# Nanobody mutations at the interface with a tetratricopeptide repeat protein

The target is a tetratricopeptide repeat protein: MDKSLDTRIGQILAQQLPPQASAKALNELGKQYQEQQDLDAAIACWEQSMACYGKPGFAQAQLMKAYNARRRQCSEAGDGKGLEQYSEKIDALMQQSKDAIRYGF

The starting nanobody, numbered sequentially along its chain, is: QVQLVESGGGLVQAGGSLRLSCAASRYILNYNPVAWFRRAPGKEREFVAAIAAGDGSTYYADSVKGRFTISRDHAKNTVSLQMNSLRPEDTAVYYCAIIISPRVRRSSRRYFYWGQGTRVTVSA

Here is the predicted structure of the unmutated complex.
């Protein structure tokens, strides 16, 4: 368990910033983990960014790329459970994007 | 990586009660809406109950209103479903799920994280 990751995410959320500002801070934290080649941590940051501010943007685009990469890795490794989990996440992410377009999120 | 674990399922007579619990390996339950879905044999997942992030507003399927209560424990990072006045038609595998959005949704296709499920059997 990455205690440092949860602490960093928690510190941003505890500031109770406006949603877009929290999302921006979490996007930047995710970029830092991506630069360190820690894709799991980057995904966690970008998921929380999207949870704060669900409008399509940087986090949604990065998550789509990351989920597709993980799904491919699962397929190549014969990991059927992982393949299903990432396929479900991709579908959920696509549904969320449709809501934003339809309702002016 | 987020992992969700349901517990509290079992066999109970009609009219009885059970309390289901959902725990996460991260604080994600505190900051995201959480829902319970259930799947009876031969059926698709159906919405049971949800609790919003923020104000903690609760939502219920009509079939369970007045009998089921969803609650969140921020300190334990858990969400619970108290099920009273159970009926045979409540028999199902119950799943907790997290949506990565500020808003609760009733469609199971919107949820990003799922537990493995806990079985509830209600006998006549």
């Amino acid at each position: 368990m990455d205690k440092s990751l949860d602490t960093r995410i928690g510190q941003i959320l505890a500031q109770q910033l406006p949603p877009q500002a929290s999302a921006k801070a979490l996007n930047e934290l995710g970029k830092q983990y991506q630069e360190q080649q820690d894709l799991d941590a980057a995904i966690a940051c970008w998921e929380q960014s999207m949870a704060c501010y669900g409008k399509p943007g940087f986090a949604q685009a990065q998550l789509m790329k990351a989920y597709n990469a993980r799904r491919r890795q699962c397929s190549e490794a014969g990991d059927g459970k992982g393949l299903e989990q990432y396929s479900e996440k991709i579908d959920a992410l696509m549904q969320q994007s449709k809501d934003a377009i339809r309702y002016g999120f | 990586q987020v992992q969700l674990v349901e517990s509290g399922g079992g066999l109970v007579q009609a009219g009885g009660s059970l309390r289901l619990s959902c725990a996460a390996s991260r604080y994600i339950l505190n900051y995201n809406p959480v829902a319970w879905f259930r799947r009876a044999p031969g059926k698709e997942r159906e919405f049971v109950a949800a609790i919003a992030a923020g104000d903690g507003s609760t939502y219920y399927a009509d079939s369970v209103k007045g009998r089921f209560t969803i609650s969140r424990d921020h300190a334990k990072n858990t969400v619970s479903l108290q099920m009273n006045s159970l009926r045979p038609e409540d028999t199902a595998v119950y799943y907790c799920a997290i949506i990565i959005s500020p808003r609760v949704r009733r469609s199971s296709r919107r949820y990003f994280y799922w537990g493995q499920g806990t079985r509830v059997t209600v006998s006549a």

All structures and binding outcomes described here are computed, not measured.

## CDR3 arginines and the acidic helix

Applied to the starting binder, the CDR3 mutation R110T is predicted to be detrimental to binding. R110 lies against target Q95 and forms a salt bridge with target D99, whereas threonine only grazes target A92 and Q95. The short, neutral side chain probably cannot reach the carboxylate, and the starting design remains the incumbent.

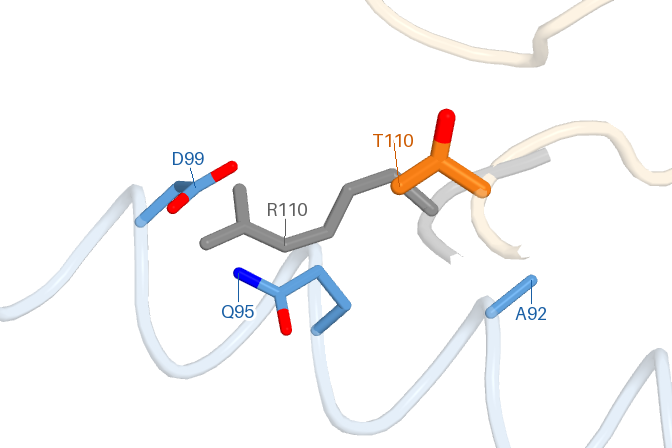
R110T beside target A92, Q95 and D99, with the old side chain gray, the new one orange and target residues blue. Throughout, dashed lines are the polar contacts of just the one model drawn; the text goes by what most predictions agree on, which may be fewer bonds.

The predicted affinity of the R109W variant, set against the incumbent, comes out far behind. Binder R109 pairs with target D91, and with tryptophan in its place the complex cannot be modelled reliably. A rigid, uncharged ring may suit this polar surface poorly, although no dependable contacts are available to confirm it. Arginine stays.

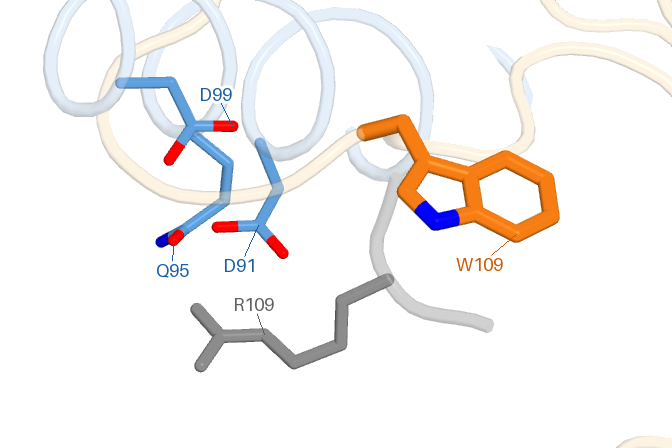
R109W laid onto the earlier design's pose, with target D91, Q95 and D99.

Predicted affinity for the R105N variant goes down. A salt bridge to target D99 gives way to glancing contact with target R102, G104 and F105, while binder V104 settles against target F105. The new contacts appear to be a poor exchange, though the lost charge need not be the whole cause. The mutation is dropped.

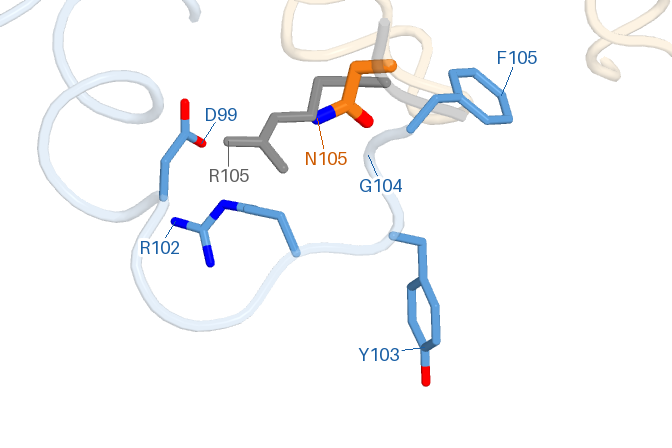
R105N with target D99, R102, Y103, G104 and F105.

## Aliphatic residues near target E47 and Q48

In CDR1, I28L is predicted to benefit binding. Either isomer only brushes target Q48. Elsewhere, binder R26 gains a backbone hydrogen bond to target D6, while binder I100 and F112 lose their packing against target M50 and K89, respectively. These contacts do not clearly explain the gain, but the variant becomes the incumbent.

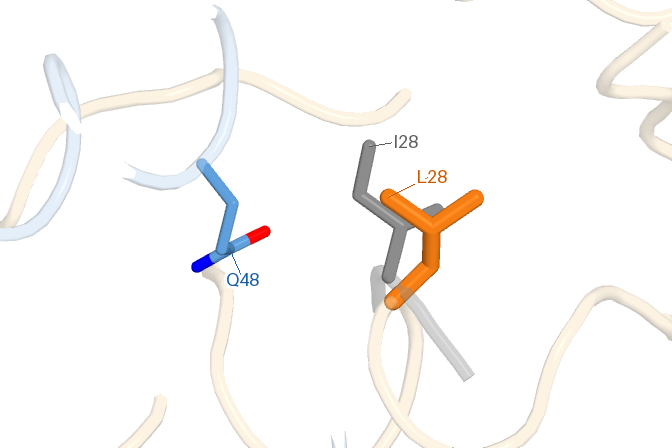
I28L beside target Q48.

The modelled affinity of the I100L variant comes out ahead of this new incumbent. Both CDR3 residues rest against target E47 and A51 and make a backbone hydrogen bond to target Q96, while the distant binder R26 recovers a salt bridge to target D6. Leucine branches farther from the backbone and may fit more comfortably here. L100 is carried forward with L28.

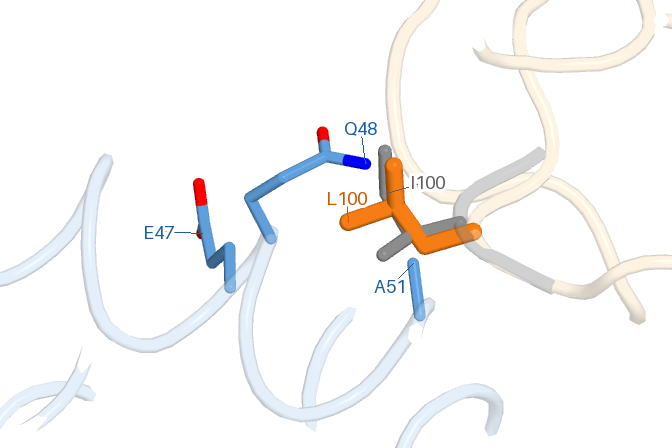
I100L with target E47, Q48 and A51.

## CDR1 and the helical face around target M50

Predicted affinity falls sharply when Y27K in CDR1 is combined with L100Y and R103D in CDR3. K27 keeps a backbone hydrogen bond to target D6 but gives up the ring's packing against target D6, I9, L13 and Q48. Y100 adds contact with target M50, and D103 loses the arginine's contact with target F105. No single mutation can be blamed, and none is kept.

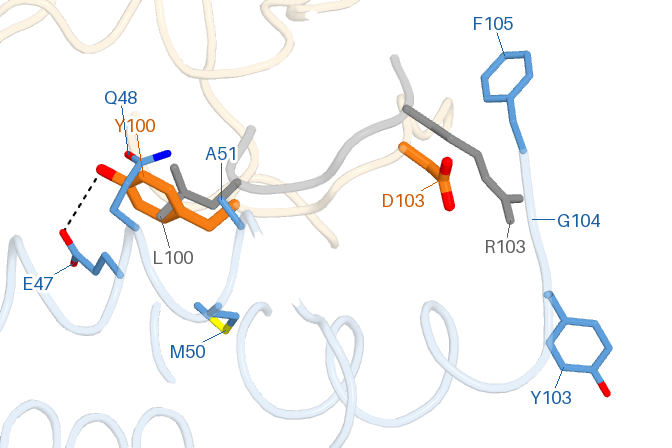
L100Y and R103D with target E47, Q48, M50, A51, Y103, G104 and F105.

Applied together, Y27K, G54R and L100Y are predicted to be strongly detrimental. K27 now scarcely reaches target D6, and binder position 54, in CDR2, has no stable contact as glycine or arginine. Y100 adds a hydrogen bond to target E47 and packing against target M50, so extra contacts alone do not ensure a better prediction. The incumbent stands.

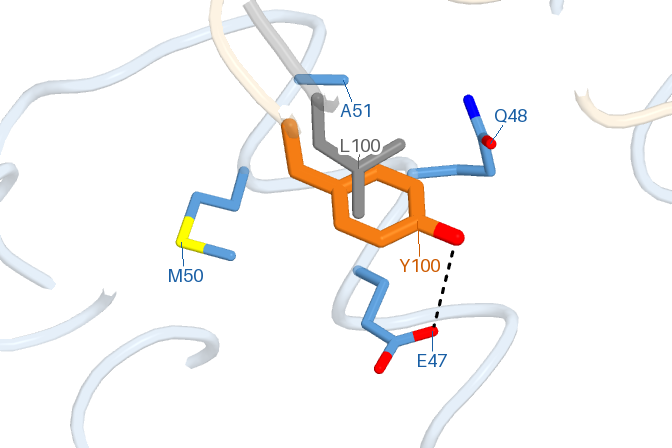
L100Y with target E47, Q48, M50 and A51.

The computed affinity of a variant carrying Y27K, I99S and L100Y comes out far behind the incumbent, and the set is discarded. Binder I99 has no steady target contact beforehand, and the variant yields no reliable binding geometry. Y27K and L100Y recur in these three losses, but always together, so their effects are not separated.

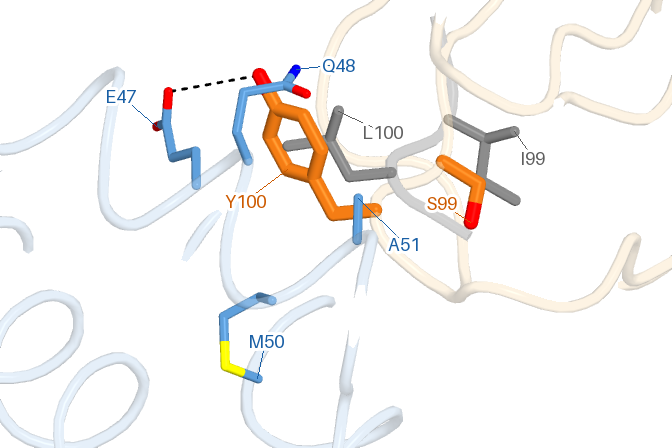
L100Y and I99S with target E47, Q48, M50 and A51.

## The flanks at target L13 and D99

Predicted affinity stays about the same with R26M, Y31F and R110N. M26 loses the salt bridge and backbone hydrogen bond to target D6, while F31, also in CDR1, keeps contact with target L13 and extends to A14. N110 replaces the salt bridge to target D99 with a hydrogen bond. Gains and losses may cancel, and the incumbent is retained.

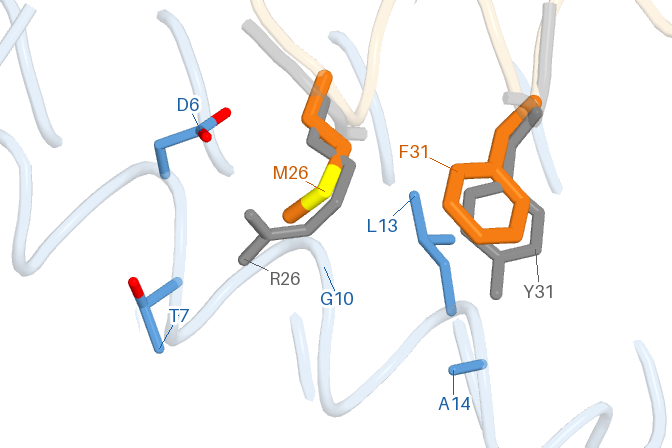
Y31F and R26M with target D6, T7, G10, L13 and A14.

The combination of N32S, R109V and R110Y is predicted to harm binding greatly. In CDR1, the shorter S32 loses a hydrogen bond to target Q48. R109, which in this incumbent only skims target A92, becomes a valine lying against target Q95, and Y110 trades the salt bridge with target D99 for packing and a hydrogen bond. Binder R26 and Y27 also lose backbone hydrogen bonds to target D6. Both a loosened CDR1 and reduced positive charge may contribute, and the set is rejected.

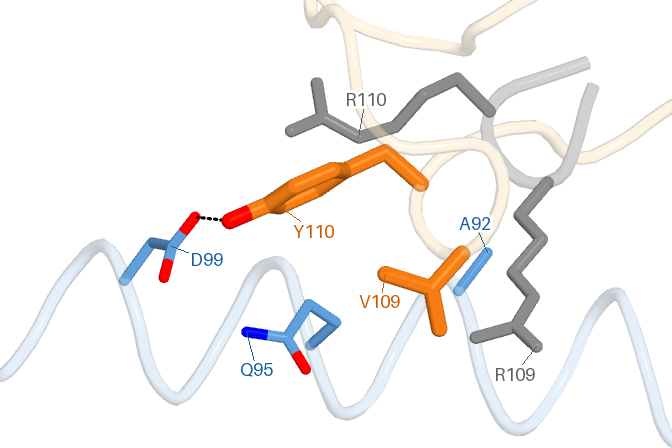
R110Y and R109V with target A92, Q95 and D99.

Set against the incumbent, the expected affinity of the R105H variant comes out about even. Histidine gives up the salt bridge to target D99 and makes no lasting contact, so that bridge seems dispensable in this background. The contacts do not explain why asparagine fares worse in the starting design. R105 remains.

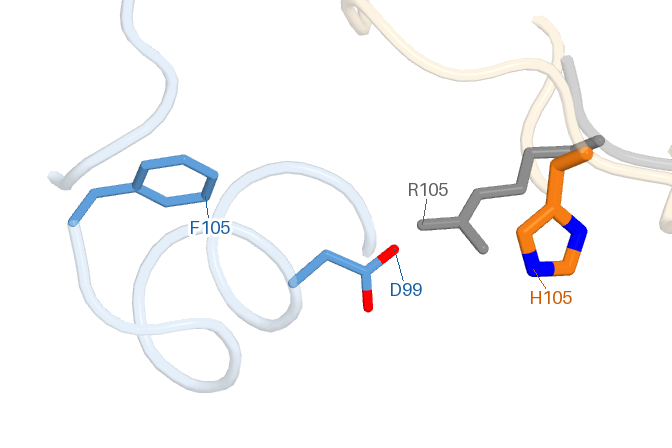
R105H with target D99 and F105.

## Packing across the central helices

Predicted affinity drops steeply for the variant with Y31G, L100Y and R110A. The original residues contact target L13, the E47 and A51 patch, and Q95 and D99, respectively, but the variant cannot be placed with confidence. Removing two large side chains while enlarging a central one plausibly disrupts the fit, and none of the three is adopted.

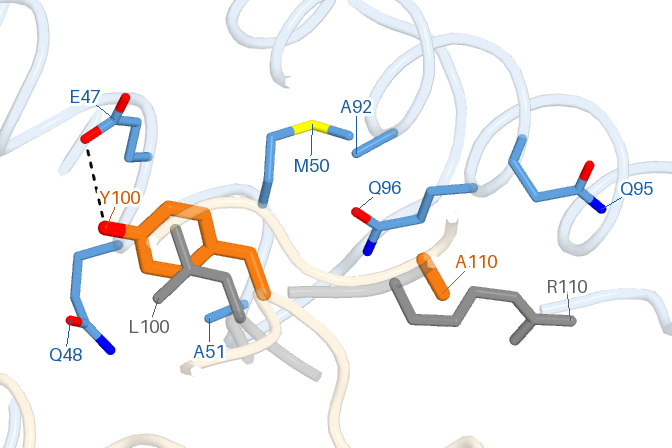
L100Y and R110A with target E47, Q48, M50, A51, A92, Q95 and Q96.

Applied to the incumbent, N32G, S101F and F112I are predicted to be highly detrimental. G32 loses the hydrogen bond to target Q48. In CDR3, F101 presses against target G54, Q96, D99 and F105 where serine makes only light contact, and I112 keeps target A92 and L93 while adding K89. The binder shifts, and CDR1 loses backbone hydrogen bonds to target D6. New packing in one loop may come at the other's expense, and the incumbent is unchanged.

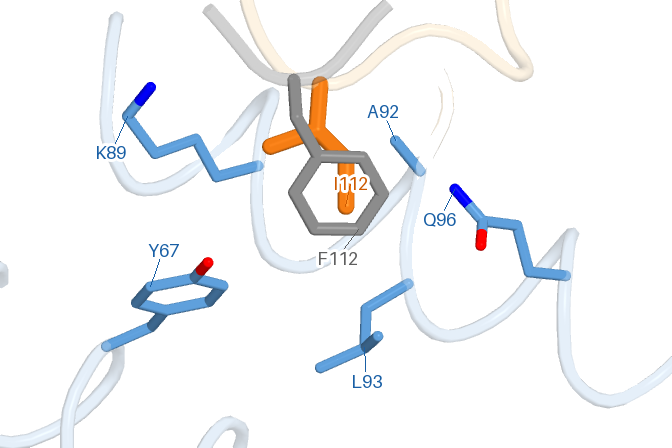
F112I with target Y67, K89, A92, L93 and Q96.

The modelled affinity of the variant with Y27Q, L28F and L100H trails the incumbent by a wide margin. Q27 disengages, and F28 takes over its packing against target D6, I9 and Q48. H100 lies against target E47 and M50 but loses A51 and the backbone hydrogen bond to Q96 as the pose shifts. A polar ring may be a poor substitute for leucine, although its effect is not isolated. The variant is set aside.

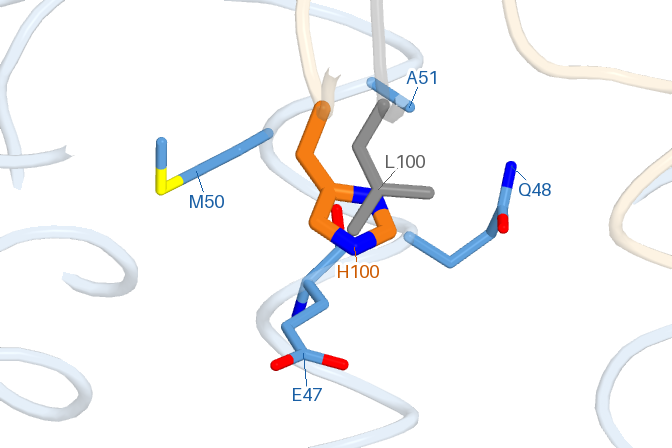
L100H with target E47, Q48, M50 and A51.

## CDR1 at target D6 and the CDR3 loop

Predicted affinity goes up with Y27K, L28I and R103K. K27 keeps its backbone hydrogen bond and packing at target D6 but releases I9, L13 and Q48. The restored I28 makes only slight contact, and K103 leaves target F105. Meanwhile, binder Y31 picks up target I9 and Q48, perhaps compensating for the missing ring, and binder L100 gains target M50.

All three mutations enter the incumbent, with none individually credited. Since K27 is tolerated here, L100Y becomes the likelier liability in the earlier trials that pair them.

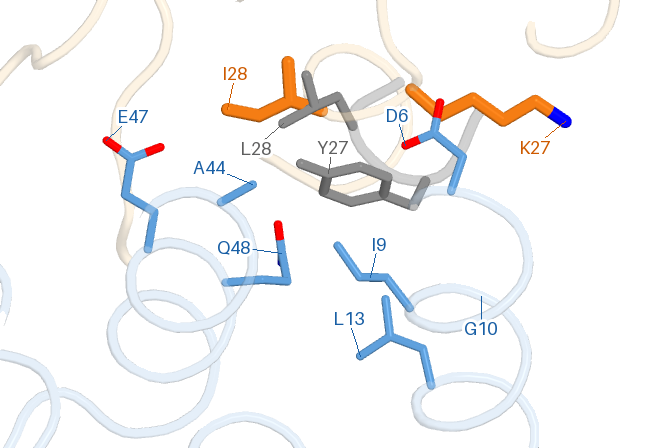
Y27K and L28I with target D6, I9, G10, L13, A44, E47 and Q48.

In this background, I99S, L100I and R105P are predicted to be severely detrimental to binding. Binder position 99 stays out of contact, I100 exchanges packing against target M50 and A51 for a hydrogen bond between its backbone and that of A51, and P105 loses the salt bridge to target D99. Binder F112 also loses target M50, and binder Y113 its hydrogen bond to target K89. Serine or proline may distort the loop, and the set is not kept.

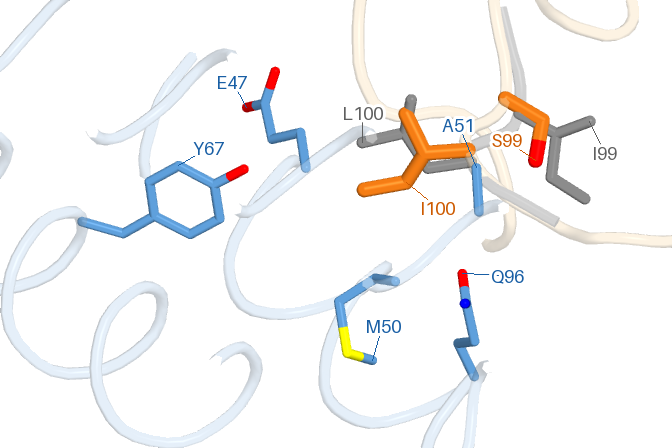
L100I and I99S with target E47, M50, A51, Y67 and Q96.

The predicted affinity of the K103D variant comes out roughly level with the incumbent. Neither residue contacts the target steadily, which probably explains why reversing the charge matters so little. Binder R110 gains packing against target Q96 without evident benefit, and K103 stays.

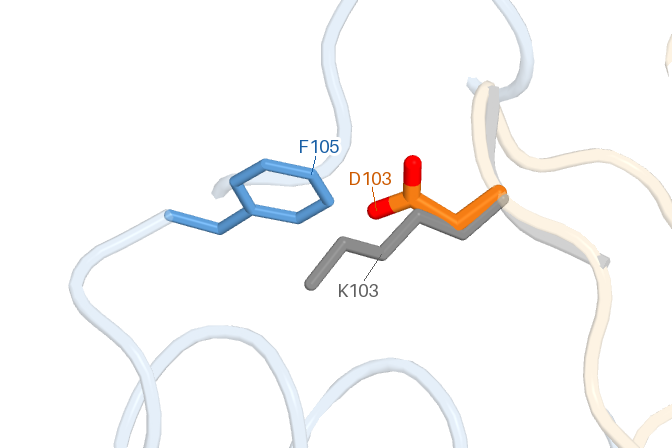
K103D beside target F105.

## What the target wants from a binder

The best design overall differs from the start by Y27K, I100L and R103K. It is predicted to bind far better, through a confidently modelled interface, and its sequence is: QVQLVESGGGLVQAGGSLRLSCAASRKILNYNPVAWFRRAPGKEREFVAAIAAGDGSTYYADSVKGRFTISRDHAKNTVSLQMNSLRPEDTAVYYCAIILSPKVRRSSRRYFYWGQGTRVTVSA

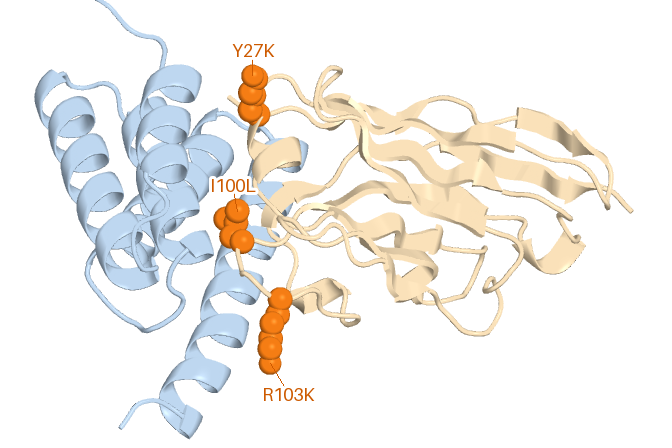
The whole final complex, with the target pale blue, the binder pale orange and side chains that differ from the start as orange spheres.

At the centre, the predictions favor leucine at binder position 100, against target E47, M50 and A51, with a backbone hydrogen bond to Q96. Leucine outperforms isoleucine in a direct comparison. Two binder aromatics complete this region: F112 covers target M50, Y67, K89, A92 and L93, and Y113, which is never varied, hydrogen bonds to target E47 and K89.

Along the acidic helix, the predictions favor binder R109 and R110, paired with target D91 and D99. Binder R105 also reaches D99, though histidine is tolerated there, and binder position 103 accepts either charge. In CDR1, the favored arrangement places R26 and K27 at target D6, an aromatic residue at 31 over target I9 and L13, and N32 in a hydrogen bond with target Q48. The binder's framework adds R45 against target E88 and Q116 against target K81.

The predictions argue against threonine at binder position 110, tryptophan at 109 and asparagine at 105. Less certainly, because these mutations occur only in combinations, they also disfavor tyrosine or histidine at 100, serine at 99, proline at 105, and stripping the ring from 31 or the amide from 32.